# Nanobody variants against an SH3b domain-containing protein

A histidine in a surface loop, surrounded by framework and CDR3 side chains of the binder, was the most distinctive residue of the modelled site. The target was an SH3b domain-containing protein from Hyphomicrobiales, and the binder was a 126-residue nanobody. All structures and binding effects described here were inferred by computation, not observed.

Target sequence: MTATRLGLLTAALATCLLSTPAFAQNRCAVTDPTGTPLNIRETPNGEIIGRVSNGAGIRVMNTSFDERGRPWALISPRGRNHVVGWVYREFVSCY

Starting nanobody: QVQLQESGGGLVQAGGSLRLSCAASGRTSSTNLYGWYRQAPGKEREFVATIFRSGSTNYADSVKGRFTISRDNAKNTVYLQMNSLKPEDTAVYYCAAIELSPSFVLSEFSLDDEYWGQGTQVTVSS

Modelled complex:
Amino acid sequence: MTATRLGLLTAALATCLLSTPAFAQNRCAVTDPTGTPLNIRETPNGEIIGRVSNGAGIRVMNTSFDERGRPWALISPRGRNHVVGWVYREFVSCY
Amino acid sequence: QVQLQESGGGLVQAGGSLRLSCAASGRTSSTNLYGWYRQAPGKEREFVATIFRSGSTNYADSVKGRFTISRDNAKNTVYLQMNSLKPEDTAVYYCAAIELSPSFVLSEFSLDDEYWGQGTQVTVSS
Repeated sequence: MTATRLGLLTAALATCLLSTPAFAQNRCAVTDPTGTPLNIRETPNGEIIGRVSNGAGIRVMNTSFDERGRPWALISPRGRNHVVGWVYREFVSCY
Repeated sequence: QVQLQESGGGLVQAGGSLRLSCAASGRTSSTNLYGWYRQAPGKEREFVATIFRSGSTNYADSVKGRFTISRDNAKNTVYLQMNSLKPEDTAVYYCAAIELSPSFVLSEFSLDDEYWGQGTQVTVSS
């Protein structure tokens, strides 16, 4: 009876999951179910300073929360690096 | 039309400080968003910091706690205080401004709504 248990429990699975800090945030779009333009705000849930059309390509540069704990995304136009403001994160889909 | 002129760049030793200035002129009444961006040789231009007319600020994670953006609305000038400088902060620093209003629609493109300065070199030696 060979009771030799293979003591090689490799954690090799952890290295197969590539983590890129900005990977999930570079290819996003506005996905408002109403189809209307999404407000751009100065602060999370703050004053409206503009709009972005539904379906528009964007990048998510950062995430923060409003006073009620709801998530907001700091965005830039896809292909550009300049920041324009905050949109409600639930209406943003990233690939 | 808005014109932006950066100043305050130069050569500084690691651990040192610099203060960049961005003087805005022209039709600045609709400009609610200013920012600093930087580009190192061979790299893409990257976001550093933004400030809204309200005073609300945003920072890249790489500069949080070391850099401070501020503005003087009376002078139409935006500042970037850079402390604890590192060699990796070496870049051309650009000031940018965006005209935003409730009628602004990002997806309908007007490249006329964004303005860039010519840049100022910051070099951090070890």

Numbering is sequential along each chain and follows no antibody scheme. In the starting model, that histidine, target H82, lay against binder Y37, I98, E114 and W116. The CDR3 backbone paired with target I49 and R51, while CDR2 reached target E42. Every mutation was made in the binder, and each variant was compared with the parent sequence, the best design up to that point.

## 1. Positions 104 and 106

With F to W at position 104 and L to M at position 106 in place, predicted binding stayed level. Both CDR3 residues kept their backbone pairing with target R51. W104 added contact with target I40, and M106 reached target V84 and hydrogen-bonded to target S53 through its backbone. These additions brought no evident advantage, and the parent was kept.

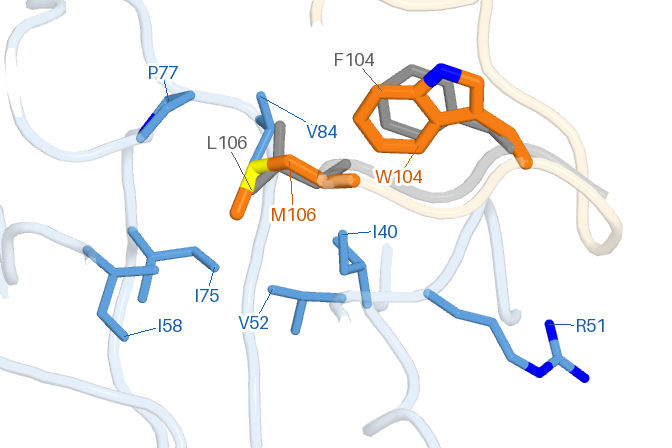
F to W at position 104 and L to M at position 106 (old side chains gray, new orange), with target residues including I40, R51, V52, P77 and V84 in blue. Each close-up shows one of several predicted models, with close polar atoms joined by dashes; only those that persist from model to model count as bonds in the text.

## 2. Position 100

Once L to M at position 100 was in the sequence, computed affinity was essentially unchanged. The CDR3 leucine had only grazed target I49 and V84, whereas the longer methionine settled against them and target I40. Binder S107 also gained a hydrogen bond to target S53. Fuller contact did not translate into a benefit, so leucine remained.

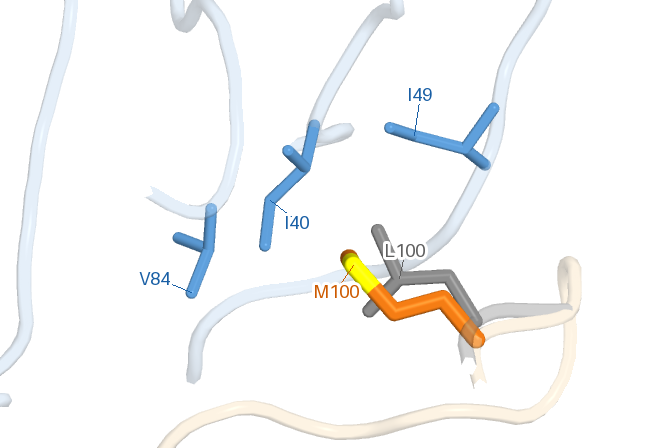
L to M at position 100, with target I40, I49 and V84.

## 3. Position 54

In the presence of S to G at position 54, modelled binding appeared enhanced. The serine's hydrogen bond to target E42 gave way to backbone hydrogen bonds from binder G54 and G55, and binder F52 gained contact with target V84 and G85. Glycine permits backbone angles that other residues disfavor, which may have let this CDR2 turn fit around the glutamate. The variant became the parent sequence.

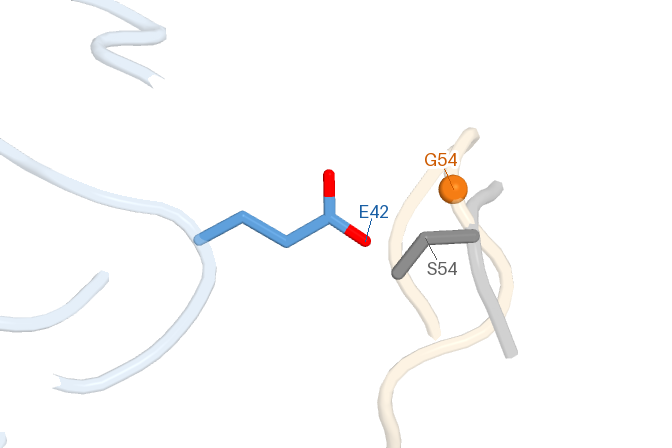
S to G at position 54, with target E42.

## 4. Positions 56 and 100

S to A at position 56 with L to F at position 100 yielded a binder predicted to grip the target less firmly than the parent. Where serine had skimmed target E42 and T43, A56 rested on E42 and made a backbone hydrogen bond to it. F100 added target V84 to the leucine's contact with I49, and binder E44 formed a salt bridge with target R59. However, binder S101 and P102 lost their backbone hydrogen bonds to target I49 and R51. Neither mutation could be blamed separately, and the pair was dropped.

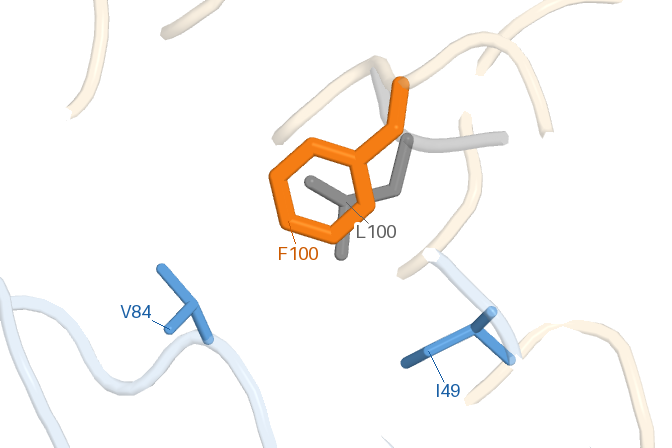
L to F at position 100, with target I49 and V84.

## 5. Position 56

S to K at position 56, when placed in the parent, seemed unfavorable to predicted binding. Lysine lay more fully against target E42 and T43 than serine had, but binder G54 lost its bond to E42, and binder F52 withdrew from target V84 and G85. The long side chain may have unsettled the CDR2 turn, outweighing gains at target L74 and W86. Serine was retained.

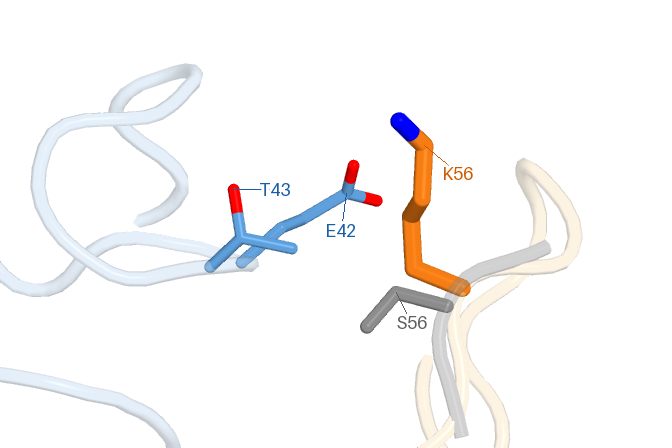
S to K at position 56, with target E42 and T43.

## 6. Positions 100 and 102

Once L to I at position 100 and P to S at position 102 were introduced, the binder was expected to hold the target more loosely. I100 still met target I49, but S102 kept neither the proline's contact with target I48 nor its backbone bond to target R51. Binder G54, G55 and S101 also lost backbone bonds to the target. Removing the rigid proline may have loosened CDR3, although its effect was not isolated. Neither mutation was kept.

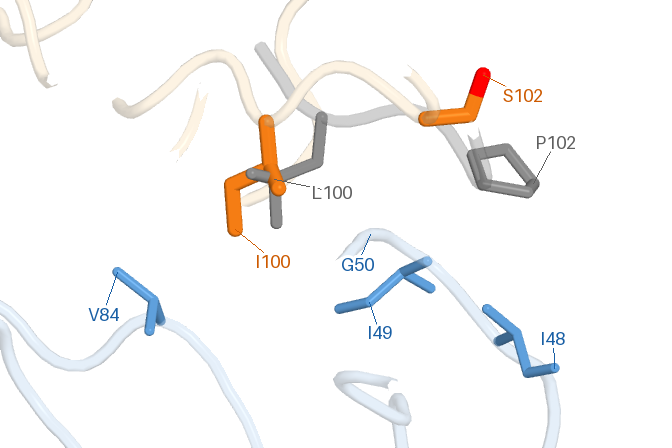
L to I at position 100 and P to S at position 102, with target I48, I49, G50 and V84.

## 7. Position 102

With P to I at position 102 in place, predicted binding fell. Isoleucine kept the backbone bond to target R51 but leaned on target I49 instead of I48, and binder S101 and F104 lost their pairing with that strand. A hydrophobic replacement was thus insufficient, suggesting that the proline ring helped to shape the loop. Proline stayed.

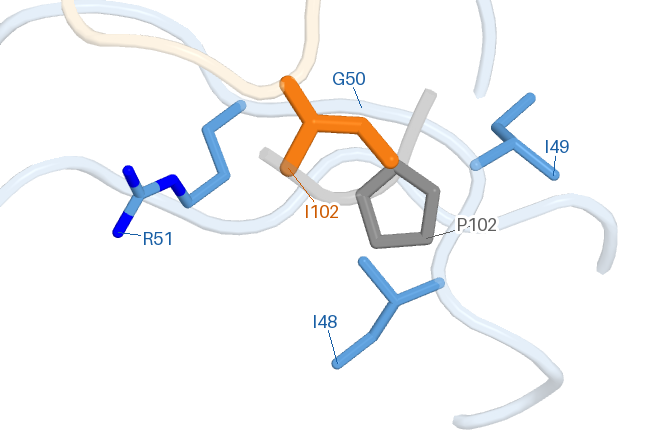
P to I at position 102, with target I48, I49, G50 and R51.

## 8. Position 115

Once the sequence carried Y to L at position 115, computed affinity was about the same. Neither residue, at the end of CDR3, made lasting contact with the target, consistent with the neutral result. A salt bridge appeared elsewhere, between binder E44 and target R59, but the parent was not replaced.

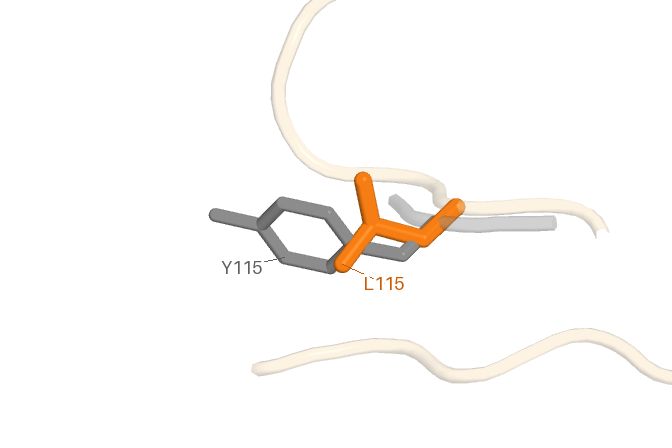
Y to L at position 115, with no target residue near enough to be drawn.

## 9. Position 114

In the presence of E to L at position 114, modelled binding appeared unaffected. Leucine gave up the salt bridge to target R80 while preserving contact with target H82, and CDR2 lost some contact with target E42 and V84. The charge pair may have been worth little, as is common when water competes for the charges. Glutamate was kept.

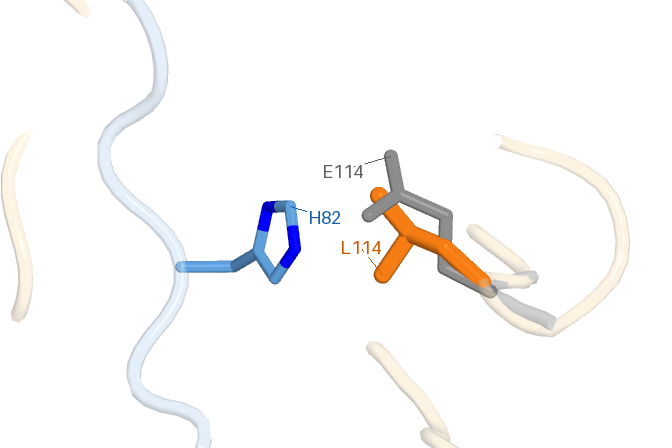
E to L at position 114, with target H82 and the old binder superimposed on the new pose.

## 10. Positions 100 and 112

L to F at position 100 with D to P at position 112 yielded a binder predicted to grip the target more firmly than the parent. F100 spanned target I49 and V84, where leucine had met only I49. Unlike the aspartate, P112 lightly brushed target P77, H82 and V84. Binder L111 settled on target P77, and binder E44 paired with target R59.

Binder V105 left target P37, and binder S101 and P102 lost the same backbone bonds as in variant 4, so those bonds alone could not explain the earlier decline. Since F100 occurred in both variants, its companion mutation apparently mattered. Proline may have stiffened CDR3 while the aromatic ring covered a hydrophobic patch. Both mutations entered the parent sequence.

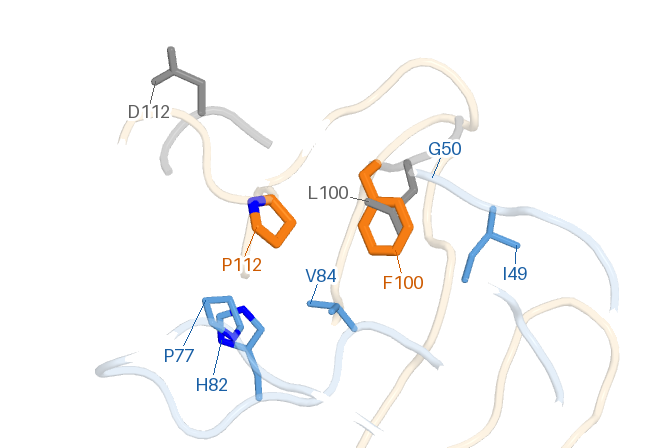
L to F at position 100 and D to P at position 112, with target I49, G50, P77, H82 and V84.

## 11. Position 58

N to R at position 58 seemed inconsequential for predicted binding. Asparagine had rested on target L74 and W86. Arginine kept the W86 contact and hydrogen-bonded to target N62 and the backbone of target T63, while binder F52 lost target V84. The cost of ordering a flexible side chain may have offset the new bonds, and the mutation was not adopted.

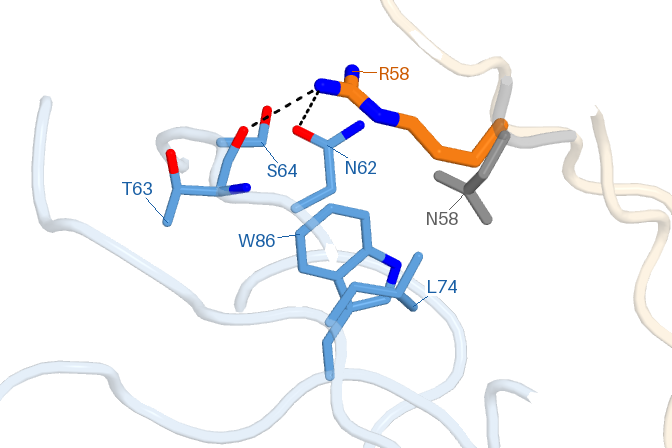
N to R at position 58, with target N62, T63, S64, L74 and W86.

## 12. Position 105

Once V to I at position 105 was made, the binder was expected to hold the target about as tightly as the parent did. Both side chains lay along target R51, V52 and S53. The extra carbon found no new partner, and valine remained.

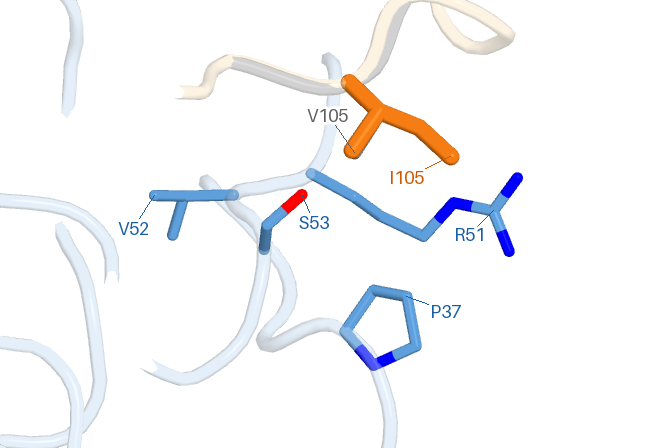
V to I at position 105, with target P37, R51, V52 and S53.

## 13. Position 58

With N to A at position 58 in place, predicted binding rose. Alanine made only glancing contact with target L74 and W86, so its own contacts did not explain the gain. Elsewhere, binder F47 reached target M61 and binder D61 hydrogen-bonded to target N62, while binder T50 and F52 lost contact with target V83 and V84, respectively. A small side chain may have allowed the neighboring framework to seat more favorably. This variant became the parent sequence.

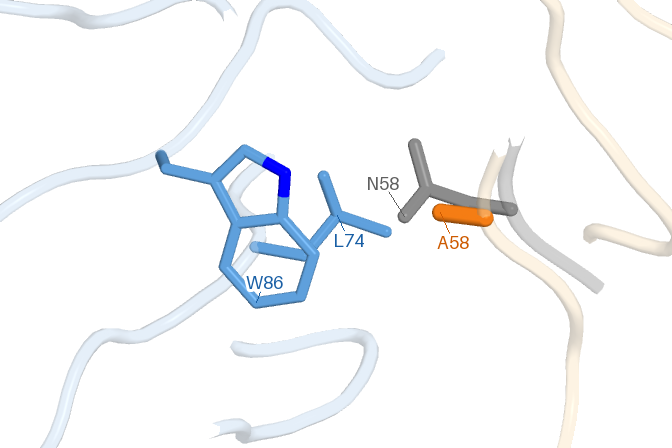
N to A at position 58, with target L74 and W86.

## 14. Position 59

Once Y to V at position 59 was in the sequence, computed affinity was effectively unchanged. Either residue bonded to target N62 through its backbone, which probably made the side chain unimportant. Binder E114 lost its hydrogen bond to target H82 at no clear cost. Tyrosine was retained.

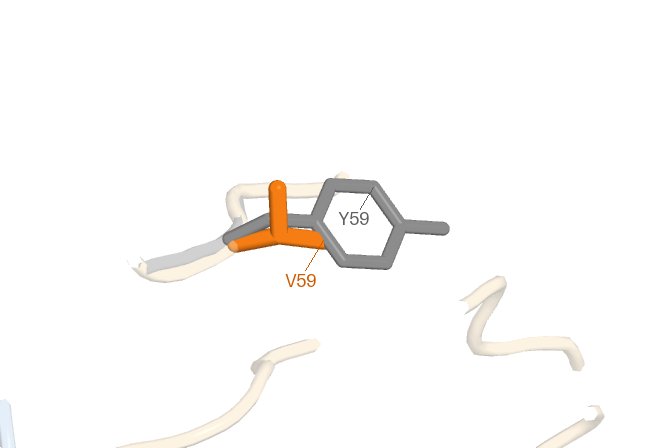
Y to V at position 59, with no target residue close enough to be shown.

## 15. Position 105

In the presence of V to I at position 105, now alongside binder A58, modelled binding appeared unaffected. Isoleucine again reproduced the valine's contacts with target R51, V52 and S53, and the parent stood.

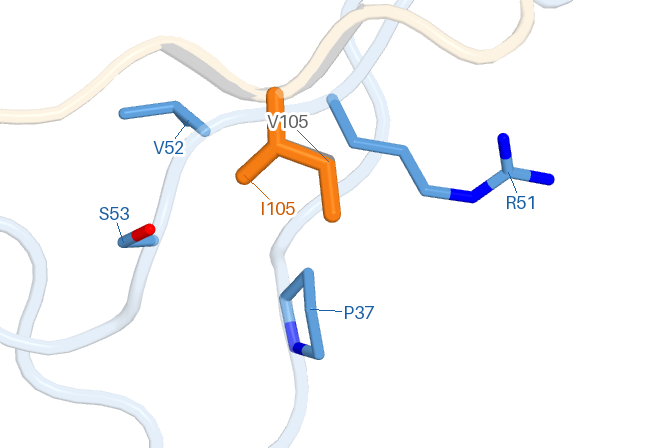
V to I at position 105, beside target P37, R51, V52 and S53.

## 16. Position 111

L to Q at position 111 yielded a binder predicted to grip the target about as firmly as the parent. Glutamine preserved the contact with target P77 and also lay against target R80. Tolerance of a polar residue suggested a partly exposed position. The mutation was not carried forward.

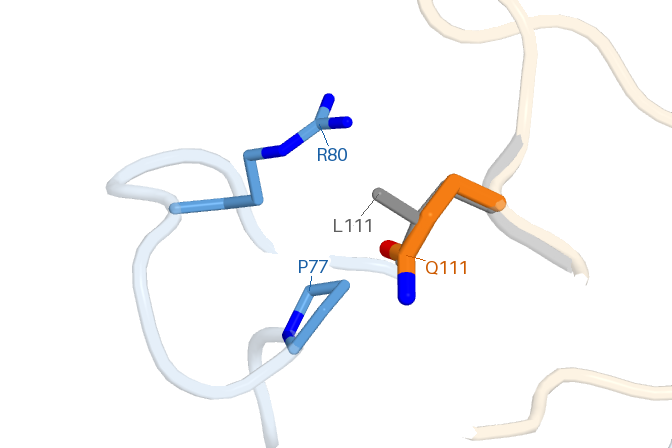
L to Q at position 111, with target P77 and R80.

## 17. Position 33

L to N at position 33, when placed in the parent, seemed immaterial to predicted binding. This CDR1 position traded nonpolar contact with target V83 and V84 for a hydrogen bond to the V83 backbone. Binder A58 gained contact with target L74, while binder W116 left target H82. The exchanges appeared to balance, and leucine was kept.

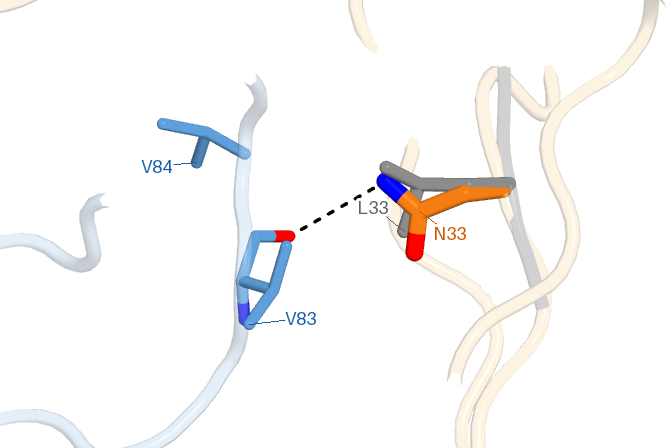
L to N at position 33, with target V83 and V84.

## 18. Positions 104 and 112

Once F to D at position 104 and P to T at position 112 were introduced, the binder's expected hold on the target roughly matched the parent's. D104 maintained the backbone pairing with target R51, and T112, like proline, stayed peripheral, skimming target R80 and H82. Other contacts shifted in both directions, including loss of the salt bridge to target R59. Neither the aromatic ring nor the proline appeared essential in this combination, and the parent was kept.

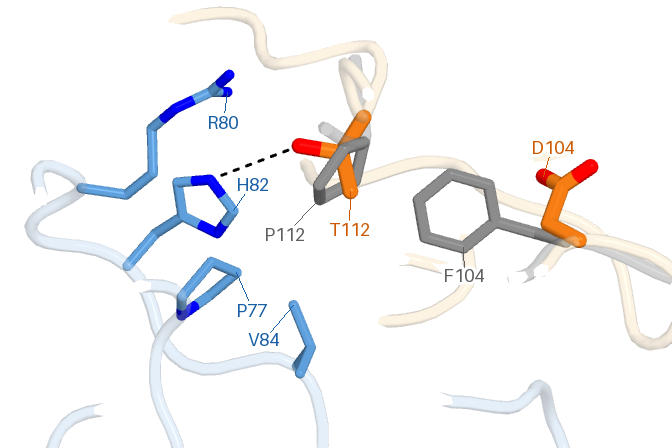
F to D at position 104 and P to T at position 112, with target P77, R80, H82 and V84.

## 19. Positions 105 and 114

With V to I at position 105 and E to L at position 114 in place, predicted binding stayed level. I105 matched the valine's contacts. L114 remained against target H82 but lacked the hydrogen bond to it and the salt bridge to target R80. Binder W116 also left that histidine, while binder A58 and F100 gained contact with target L74 and G50. The result agreed with the single mutations, and neither was adopted.

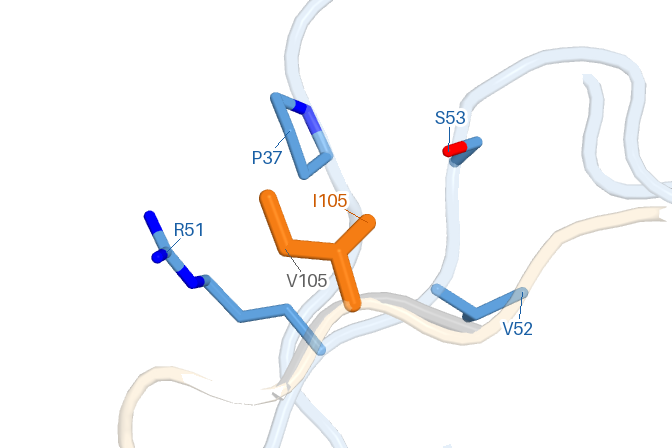
V to I at position 105, near target P37, R51, V52 and S53.

## The best design and what the predictions favored

Variant 13 was the best design overall, ranking far above the start with a confidently predicted interface. It carried S to G at position 54, N to A at position 58, L to F at position 100 and D to P at position 112.

Final nanobody: QVQLQESGGGLVQAGGSLRLSCAASGRTSSTNLYGWYRQAPGKEREFVATIFRGGSTAYADSVKGRFTISRDNAKNTVYLQMNSLKPEDTAVYYCAAIEFSPSFVLSEFSLPDEYWGQGTQVTVSS

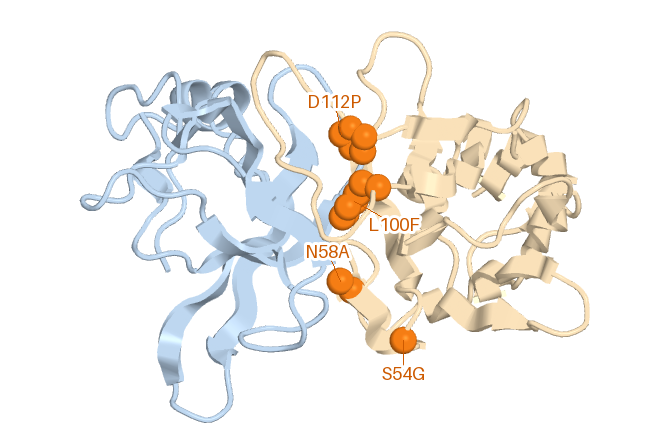
The whole final complex, with the target pale blue, the binder pale orange and side chains differing from the start as orange spheres.

The predictions favored a CDR3 that ran along the target strand, pairing the backbone of binder positions 104 and 106 with target R51 and S53. Proline was preferred at binder position 102, whereas positions 104 to 106 accepted the substitutions tried. Phenylalanine at position 100, over target I49 and V84, was favored together with replacement of binder D112 by proline, although threonine also served there in one combination.

In CDR2, the models preferred small residues: glycine at position 54, presenting backbone to target E42, and alanine at position 58, opposite target L74 and W86. Binder Y37, I98 and W116 enclosed target H82, and the aromatic binder residues F47 and F52 covered further surface, although none of these was varied.

The predictions argued against replacing binder P102 or S56, since every variant that did so fared worse, though only isoleucine at 102 and lysine at 56 were tested alone. They gave little reason to rely on the salt bridge to target R80, or to enlarge side chains merely to add contacts.